# Antibody Fv variants against a Paenibacillus acyl carrier protein

Target, acyl carrier protein from Paenibacillus (possibly one domain of it): MELSKENIKQLISNVIEVTGEEGADTPLVIGDDVPLDTLGLDSMSFIRLILAIEQAFGIEFADEALMMENFETVNKIVEHVAKVTMVQPSP

Starting Fv (heavy chain H: and light chain L:, each numbered sequentially; unprefixed residues are the target's): VH: QVQLVQSGAEVKKPGSSVKVSCKASGYTFTESYINWVRQAPGQGLEWMGEIDPENGKTYYNEKFKAKATITADKSTSTAYMELSSLRSEDTAVYYCARVSASGEELDIYWGQGTTVTVSS VL: DIQMTQSPSSLSASVGDRVTITCRASQDILIFLNWYQQKPGKAPKLLIYYADDLSSGVPSRFSGSGSGTDFTFTISSLQPEDIATYFCQQDYIRPLTFGGGTKVEIK

Predicted structure:
Amino acid sequence: MELSKENIKQLISNVIEVTGEEGADTPLVIGDDVPLDTLGLDSMSFIRLILAIEQAFGIEFADEALMMENFETVNKIVEHVAKVTMVQPSP
Amino acid sequence: QVQLVQSGAEVKKPGSSVKVSCKASGYTFTESYINWVRQAPGQGLEWMGEIDPENGKTYYNEKFKAKATITADKSTSTAYMELSSLRSEDTAVYYCARVSASGEELDIYWGQGTTVTVSS
Amino acid sequence: DIQMTQSPSSLSASVGDRVTITCRASQDILIFLNWYQQKPGKAPKLLIYYADDLSSGVPSRFSGSGSGTDFTFTISSLQPEDIATYFCQQDYIRPLTFGGGTKVEIK
Repeated sequence: MELSKENIKQLISNVIEVTGEEGADTPLVIGDDVPLDTLGLDSMSFIRLILAIEQAFGIEFADEALMMENFETVNKIVEHVAKVTMVQPSP
Repeated sequence: QVQLVQSGAEVKKPGSSVKVSCKASGYTFTESYINWVRQAPGQGLEWMGEIDPENGKTYYNEKFKAKATITADKSTSTAYMELSSLRSEDTAVYYCARVSASGEELDIYWGQGTTVTVSS
Repeated sequence: DIQMTQSPSSLSASVGDRVTITCRASQDILIFLNWYQQKPGKAPKLLIYYADDLSSGVPSRFSGSGSGTDFTFTISSLQPEDIATYFCQQDYIRPLTFGGGTKVEIK
């Protein structure tokens, strides 16, 4: 998967519960710096999000990087994925 | 010990309704989602929907959105599914299931099922 | 909706045989695939979650593999108590969907 904000937002939308969603593939409108816990991220969905990111990008996060604060927003997630992959995020 | 005990078998006439109960024990009811799944005779499994018992939020399979109403009562640790306007095609076993996660482990515990038979 | 195509629909094998069941998703579900065993008159029982993780108390002869769209369930040495129908199920995107099932019998 190409590293971009749009692709990260799609993974988040698939994992986090959404109210009134029309179809499973309709993404949330997610602000780049909005805390994901305000959108319903909890400990269960956090683990599922980590697994989804690791699988989609073919990476494995170090255990010390697996803290909710490192995955608090879309921007933080993009930063951490870019760091592990050593790839500049696509616009 | 986790238990999901469902209400007994029902025989109903076409056009009537039925409310199936799923009583949970052995865990904190509001910490896990309850799913509803049906299995028609000799058929596979179909997911009908789920509820978060903490806030009552539900998600429905579009196929069953007009047929089923899923609710939960926190005070009795019981989830319910009501089926309306029953037809012979609604004859099936209906299961509730608790889905829980702890760390990277997932567990899914099923109720014993409730047989609903719709006949004239 | 994500369609789950499971094959074969039934199979017959001898005790001690290796049994393989496949499951194909109509779109990418990453690793979010479960395998269930269902014996007649009973509720399904979770055997495998996240494609390859064994549920607690499940014998090690059961295993799963795969990611993306193609998944495999294996019984390494079929036992008499393994007579059942086996289902795959994706839990990535709502609505959650099941494969059509594979009935396993012993010759």

All structures and outcomes were computed, not measured, with each swap judged by how a structure predictor rated the interface.

## H:K57→N + L:I31→Q

In the starting design, the first reference, H:K57 grazed T19 and L:I31 rested against L51 and Q55. The variant was predicted to impair binding severely and was dropped. It had no reliable pose. A polar amide may suit L51 less than isoleucine does, though the heavy-chain swap could also have been responsible.

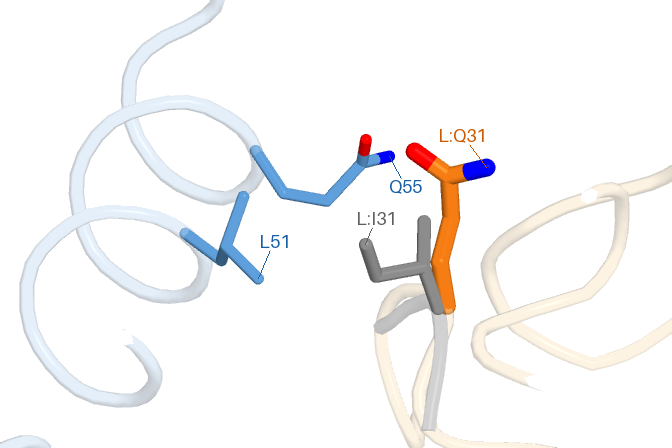
L:I31→Q near L51 and Q55, with the variant laid onto the earlier pose (old side chain gray, new orange, target blue). The close-ups each come from a single predicted structure, whose polar contacts are dashed; the discussion ignores those that don't recur across predictions.

## H:E104→I + L:R94→M

H:E104 in CDR-H3 brushed I47, while L:R94 in CDR-L3 formed a salt bridge with E17. Predicted binding was essentially unchanged, so the reference stood. H:I104 still only brushed I47, and L:M94 lay against E17 and V18. The salt bridge seemed dispensable, perhaps because packing replaced it.

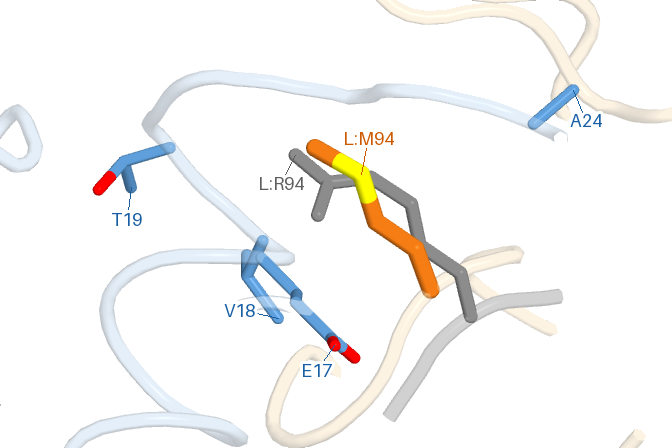
L:R94→M with target residues E17, V18, T19 and A24.

## H:Y33→H + H:E104→R

H:Y33 in CDR-H1 had no consistent contact, and H:E104 just reached I47. These swaps were computed to be favorable, and the variant became the reference. H:R104 formed salt bridges with E54 and D63 and hydrogen-bonded to the F61 backbone, while H:H33 grazed D42. Reversing the charge beside an acidic patch was the likeliest explanation, although neither swap was tested alone.

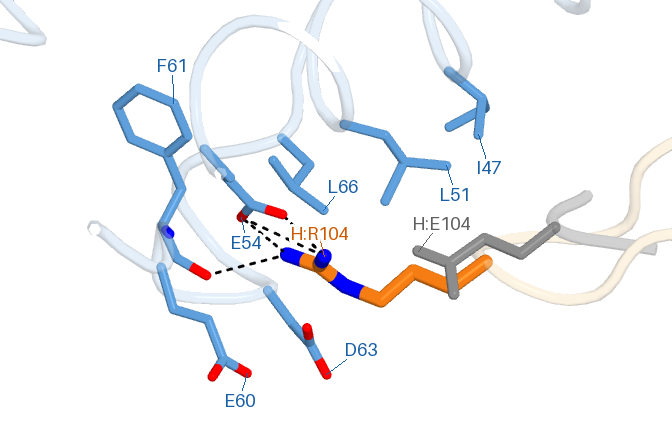
H:E104→R with target residues I47, L51, E54, E60, F61, D63 and L66.

## L:D91→P + L:Y92→W

In CDR-L3, the backbone of L:D91 hydrogen-bonded to R48, and L:Y92 both packed against N14 and hydrogen-bonded to it. The pair was expected to reduce affinity sharply and was discarded. No trustworthy pose emerged. Proline removes the negative charge and constrains the backbone, and tryptophan lacks tyrosine's hydroxyl, so either could have disrupted this loop's polar contacts.

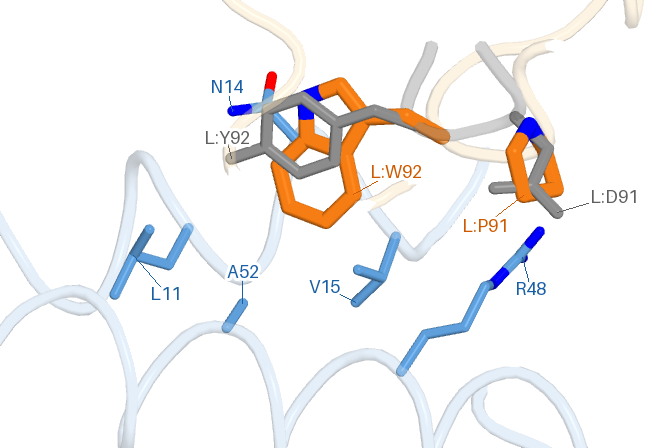
L:Y92→W and L:D91→P with target residues L11, N14, V15, R48 and A52.

## H:A101→V + H:G103→R

Within CDR-H3, H:A101 had no stable contact in the reference, and H:G103 skimmed I47. The variant was level by the score and was not kept. H:V101 packed against M44 and I47. H:R103 paired with E54 and D63, hydrogen-bonded to the F61 backbone and leaned on L66. Meanwhile H:R104 gave up E54 and F61 and picked up E60, suggesting that the second arginine largely took over the first one's job.

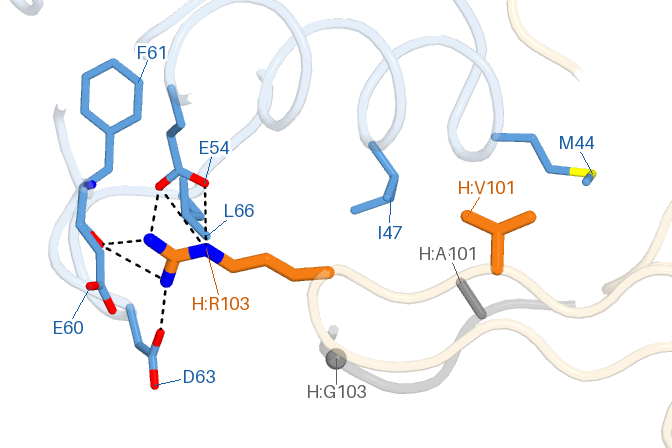
H:G103→R and H:A101→V with M44, I47, E54, E60, F61, D63 and L66, the old binder laid onto the new pose.

## H:Y59→N + L:Y50→H

H:Y59 in CDR-H2 made no lasting contact in the reference, and L:Y50 in CDR-L2 sat against L51. The swaps were computed to be roughly neutral, leaving the reference in place. H:N59 lightly touched E17 and T19, and L:H50 kept the L51 contact. A smaller ring apparently covered that leucine well enough.

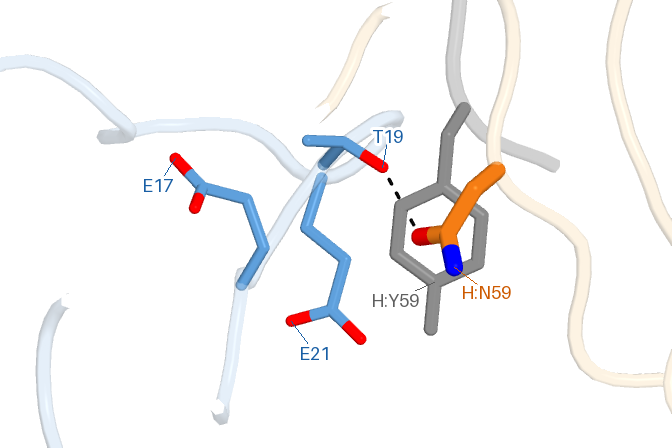
H:Y59→N with target residues E17, T19 and E21.

## H:R104→F + L:F32→T

H:R104 engaged E54, D63 and the F61 backbone, while L:F32 in CDR-L1 lay across R48, L51 and A52. This combination was predicted to diminish binding greatly and was set aside. The model could not place it confidently. Phenylalanine cannot form salt bridges, but designs lacking this arginine had docked before, so losing the broad ring at L:32 probably mattered too.

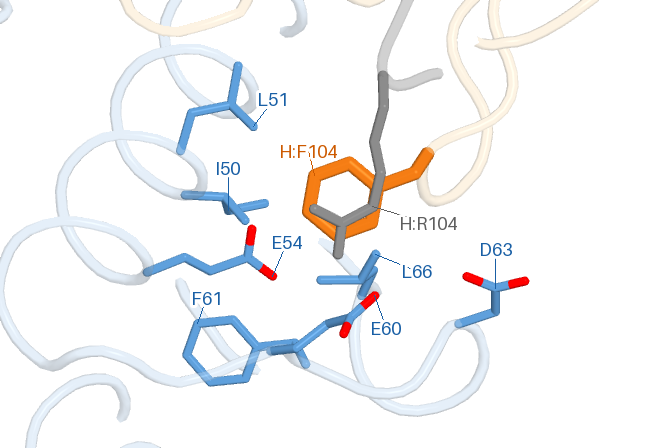
H:R104→F with target residues I50, L51, E54, E60, F61, D63 and L66.

## H:R104→L + L:L30→F

H:R104 again started from its bonds to E54, D63 and F61, and L:L30 in CDR-L1 packed against A52 and Q55. The variant was far inferior by the score, and the reference stayed. Its pose was uncertain. Leucine forfeited the charge pairing, yet isoleucine had been tolerated there in place of glutamate, hinting that the bulkier L:F30 also fitted poorly against the helix.

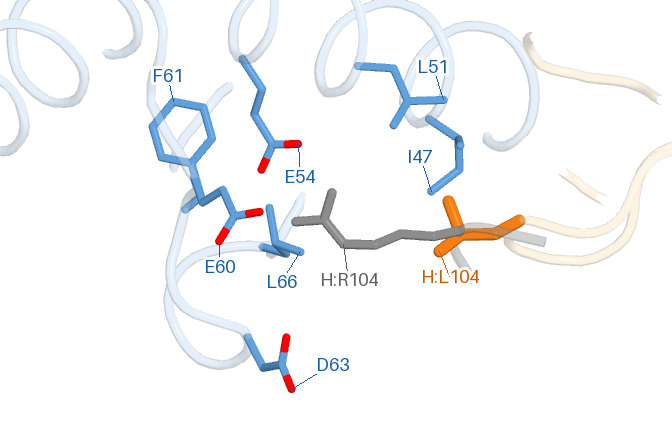
H:R104→L with target residues I47, L51, E54, E60, F61, D63 and L66.

## H:Y59→I + H:A101→I

Neither H:Y59 nor H:A101 held a steady contact in the reference. The two isoleucines were predicted to boost binding and were carried forward. H:I59 packed against E17, and H:I101 against M44, I47 and R48. A larger aliphatic group at H:101 plausibly filled space over this mostly nonpolar helical surface, reaching R48 as valine had not, though H:I59 may have shared the credit.

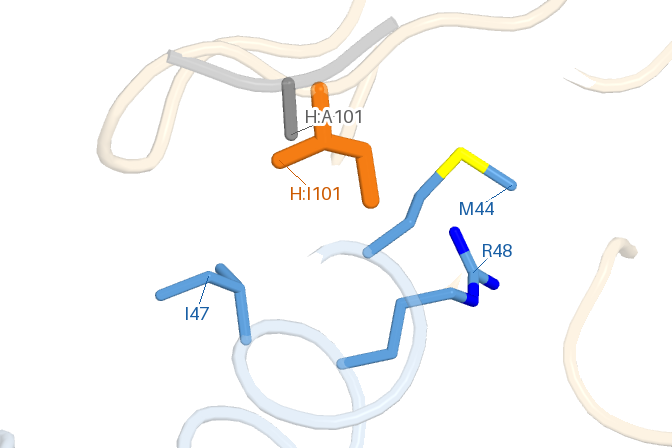
H:A101→I with target residues M44, I47 and R48.

## H:H33→D + H:S100→Y

H:H33 now rested on M44, which H:S100 in CDR-H3 touched only lightly. The swaps were computed to be unfavorable and were not retained. H:D33 put a negative charge near D42, H:Y100 found no consistent partner, and H:I101 lost R48. Charge repulsion and poorer packing offered a reasonable explanation.

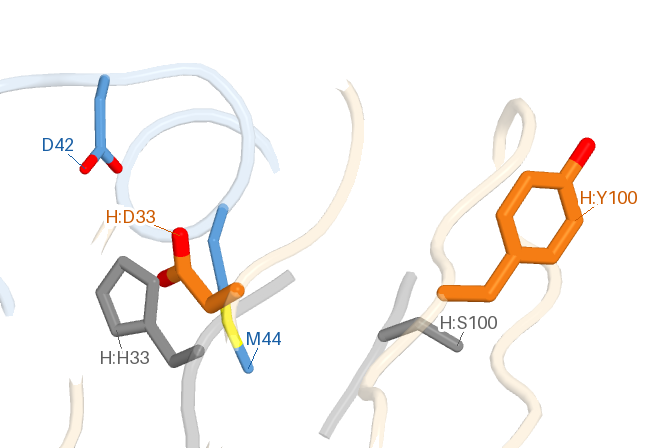
H:H33→D and H:S100→Y with target residues D42 and M44.

## H:I59→L + L:Y50→N

H:I59 lay against E17, and L:Y50 against L51. The variant was expected to reduce affinity substantially, so the reference held. H:L59 preserved the E17 contact, but L:N50 scarcely reached L51, and H:I101 lost R48. Since histidine had been tolerated at L:50, the absence of a ring there seemed the more likely cause.

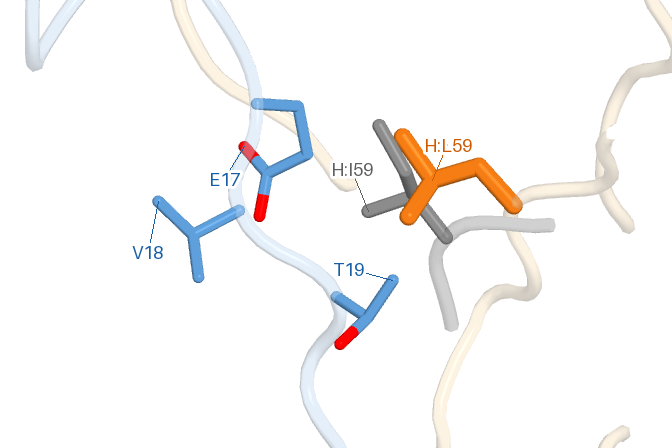
H:I59→L with target residues E17, V18 and T19.

## H:V99→I + L:D91→Q

H:V99 in CDR-H3 grazed M44, and L:D91 held R48 through both a salt bridge and a backbone hydrogen bond. A large loss of binding was predicted, and the variant was dropped. No dependable pose was found. Neutral glutamine cannot balance the arginine's charge, which may have cost an anchor, although crowding by H:I99 could not be excluded.

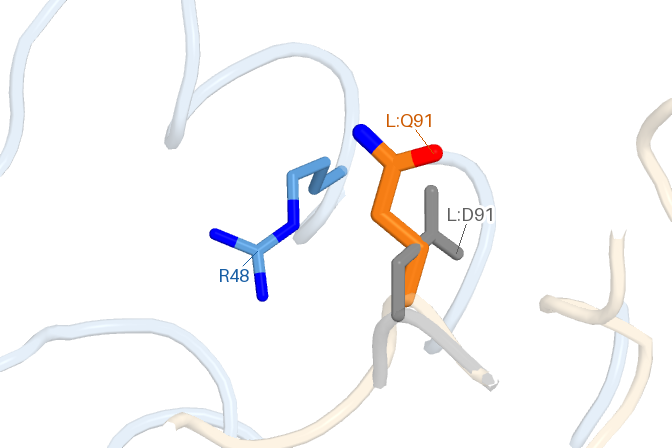
L:D91→Q with target residue R48.

## L:I31→L + L:I93→Q

L:I31 packed against Q55, and L:I93 in CDR-L3 against N14. This variant was inferior by the score and went no further. L:L31 touched both L51 and Q55, while L:Q93 traded packing for a hydrogen bond to N14. The contacts did not clearly explain the decline, though a hydrogen bond competing with water may be worth less than the packing it replaces.

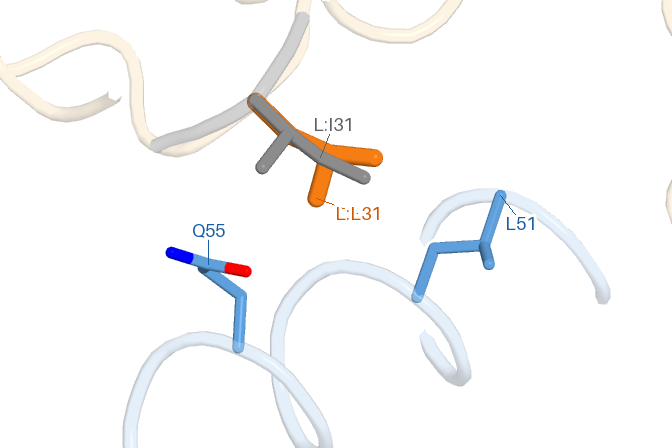
L:I31→L with target residues L51 and Q55.

## H:V99→L + L:R94→N

H:V99 made only light contact with M44, while L:R94 leaned on E17 and sat near the like-charged R48. The pair was predicted to impair binding and was rejected. H:L99 packed against M44, and L:N94 packed against E17 and hydrogen-bonded to it. These reasonable-looking contacts left the loss unexplained.

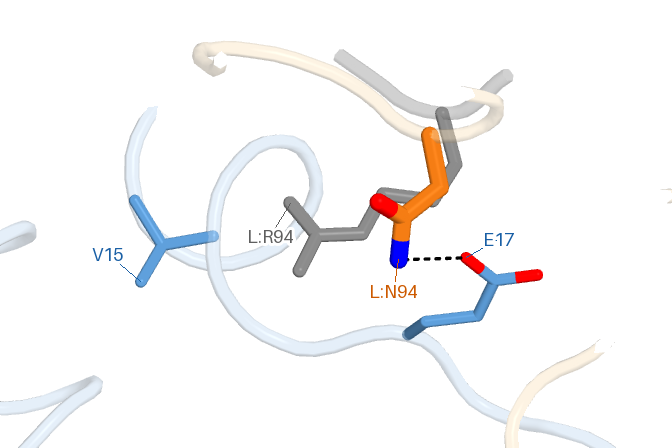
L:R94→N with target residues V15 and E17.

## L:D91→Q + L:I93→M

L:D91 bound R48 through its side chain and backbone, and L:I93 rested on N14. The swaps were computed to be strongly unfavorable, and the reference remained. Again there was no credible pose. The same result for L:Q91 with a different companion swap strengthened the inference that the aspartate mattered.

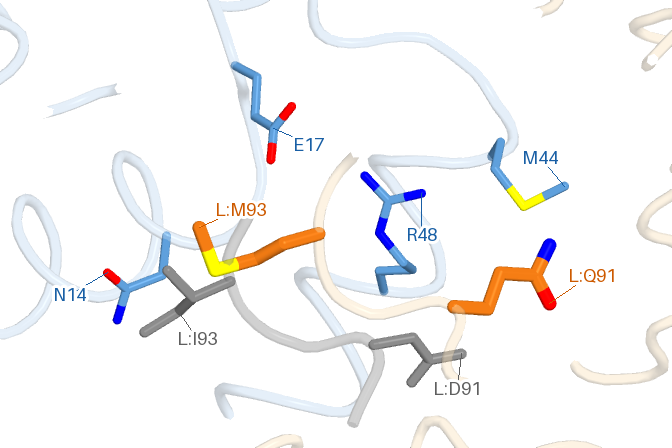
L:D91→Q and L:I93→M with target residues N14, E17, M44 and R48.

## H:H33→L + L:D91→E

H:H33 packed against M44, and L:D91 made its salt bridge and backbone hydrogen bond to R48. The variant was predicted to diminish binding markedly and was not adopted. H:L33 still met M44, and L:E91 kept the salt bridge but lost the backbone bond. Charge alone may not have sufficed, with aspartate's shorter reach setting the geometry, but losing the histidine could also have contributed.

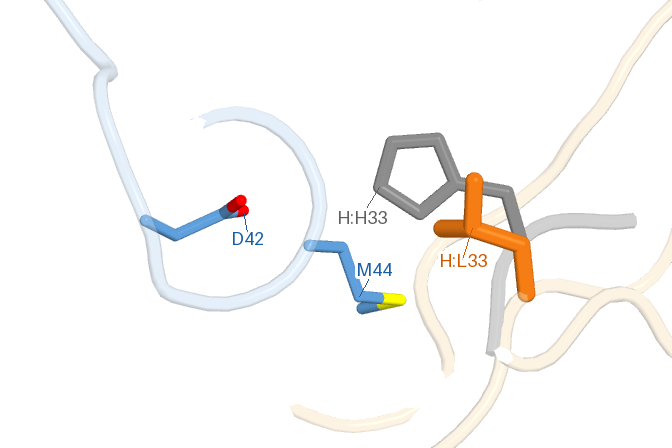
H:H33→L with target residues D42 and M44.

## H:D52→H + L:L96→Y

H:D52 in CDR-H2 sat close to the similarly charged D42, and L:L96 in CDR-L3 had no regular target contact. These swaps were expected to enhance affinity, and the variant became the reference. H:H52 just touched D42, while L:Y96 still had no steady partner. Elsewhere, H:K57 gained a hydrogen bond to the E17 backbone, and L:R94 gained one to the V15 backbone and was no longer close to R48. Relief of repulsion probably helped, even though H:E54 now approached D42; an indirect effect of L:Y96 was also possible.

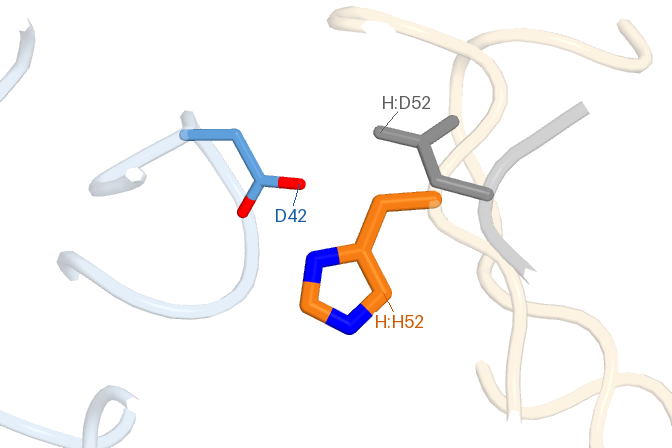
H:D52→H with target residue D42.

## L:L30→G + L:F32→I

L:L30 covered A52 and Q55, and L:F32 covered L51 and A52. The variant was computed to be highly unfavorable and was discarded. L:G30 hardly reached Q55, and L:I32 packed against R48 and L51. L:Y92 picked up V15 and A52 and H:R104 reached L66, while H:E54 moved away from D42. However, H:K57 lost its E17 backbone bond and H:I101 lost R48. Shrinking both CDR-L1 side chains likely loosened the fit against the helix.

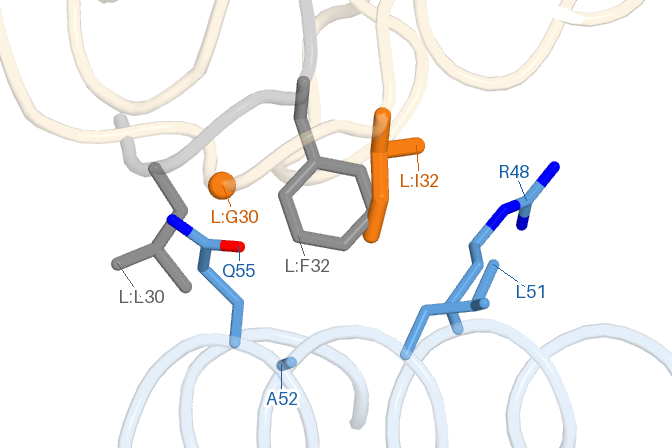
L:F32→I and L:L30→G with target residues R48, L51, A52 and Q55.

## The final design and what the target wants

The best design carried H:Y33→H + H:D52→H + H:Y59→I + H:A101→I + H:E104→R + L:L96→Y. It was far superior to the start by the score, with a confidently modelled interface.

Final sequence: VH: QVQLVQSGAEVKKPGSSVKVSCKASGYTFTESHINWVRQAPGQGLEWMGEIHPENGKTIYNEKFKAKATITADKSTSTAYMELSSLRSEDTAVYYCARVSISGRELDIYWGQGTTVTVSS VL: DIQMTQSPSSLSASVGDRVTITCRASQDILIFLNWYQQKPGKAPKLLIYYADDLSSGVPSRFSGSGSGTDFTFTISSLQPEDIATYFCQQDYIRPYTFGGGTKVEIK

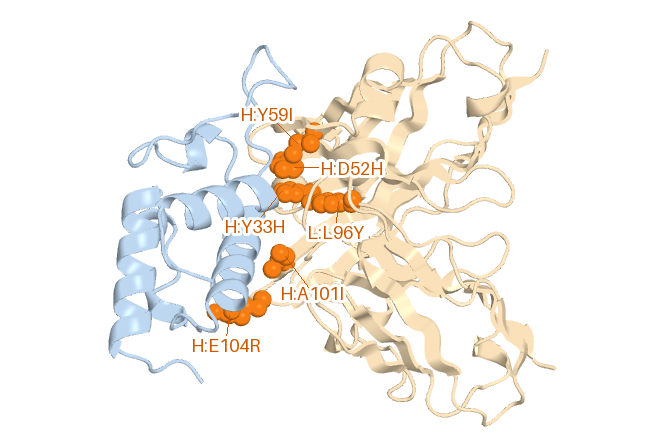
The whole final complex, with the target pale blue, the binder pale orange and side chains that differ from the start as orange spheres.

Because swaps came in pairs, each positional preference is an inference. The predictions favored nonpolar cover along the helical surface from M44 to Q55: isoleucine at H:101 over M44, I47 and R48, leucine at L:30, isoleucine at L:31, phenylalanine at L:32 and a ring at L:50 against L51. Valine at H:99 was preferred to larger side chains beside M44.

Around that surface, they favored complementary charges. Aspartate at L:91 held R48, and every variant that replaced it, even with glutamate, was predicted to bind far worse. Arginine at H:104 suited the acidic patch, retaining its E54 salt bridge in the final model, while a second arginine at H:103 brought no evident gain. Near D42, histidines were favored at H:52 and at H:33, the latter hydrogen-bonding to D42 and packing against M44.

Toward N14 and E17, the favored arrangement had L:Y92 and L:I93 on N14, H:I59 on E17, and H:K57 and L:R94 hydrogen-bonded to the target backbone. The predictions argued against aspartates facing D42, against giving up L:D91, and against shrinking or reshaping the CDR-L1 side chains that cover L51, A52 and Q55.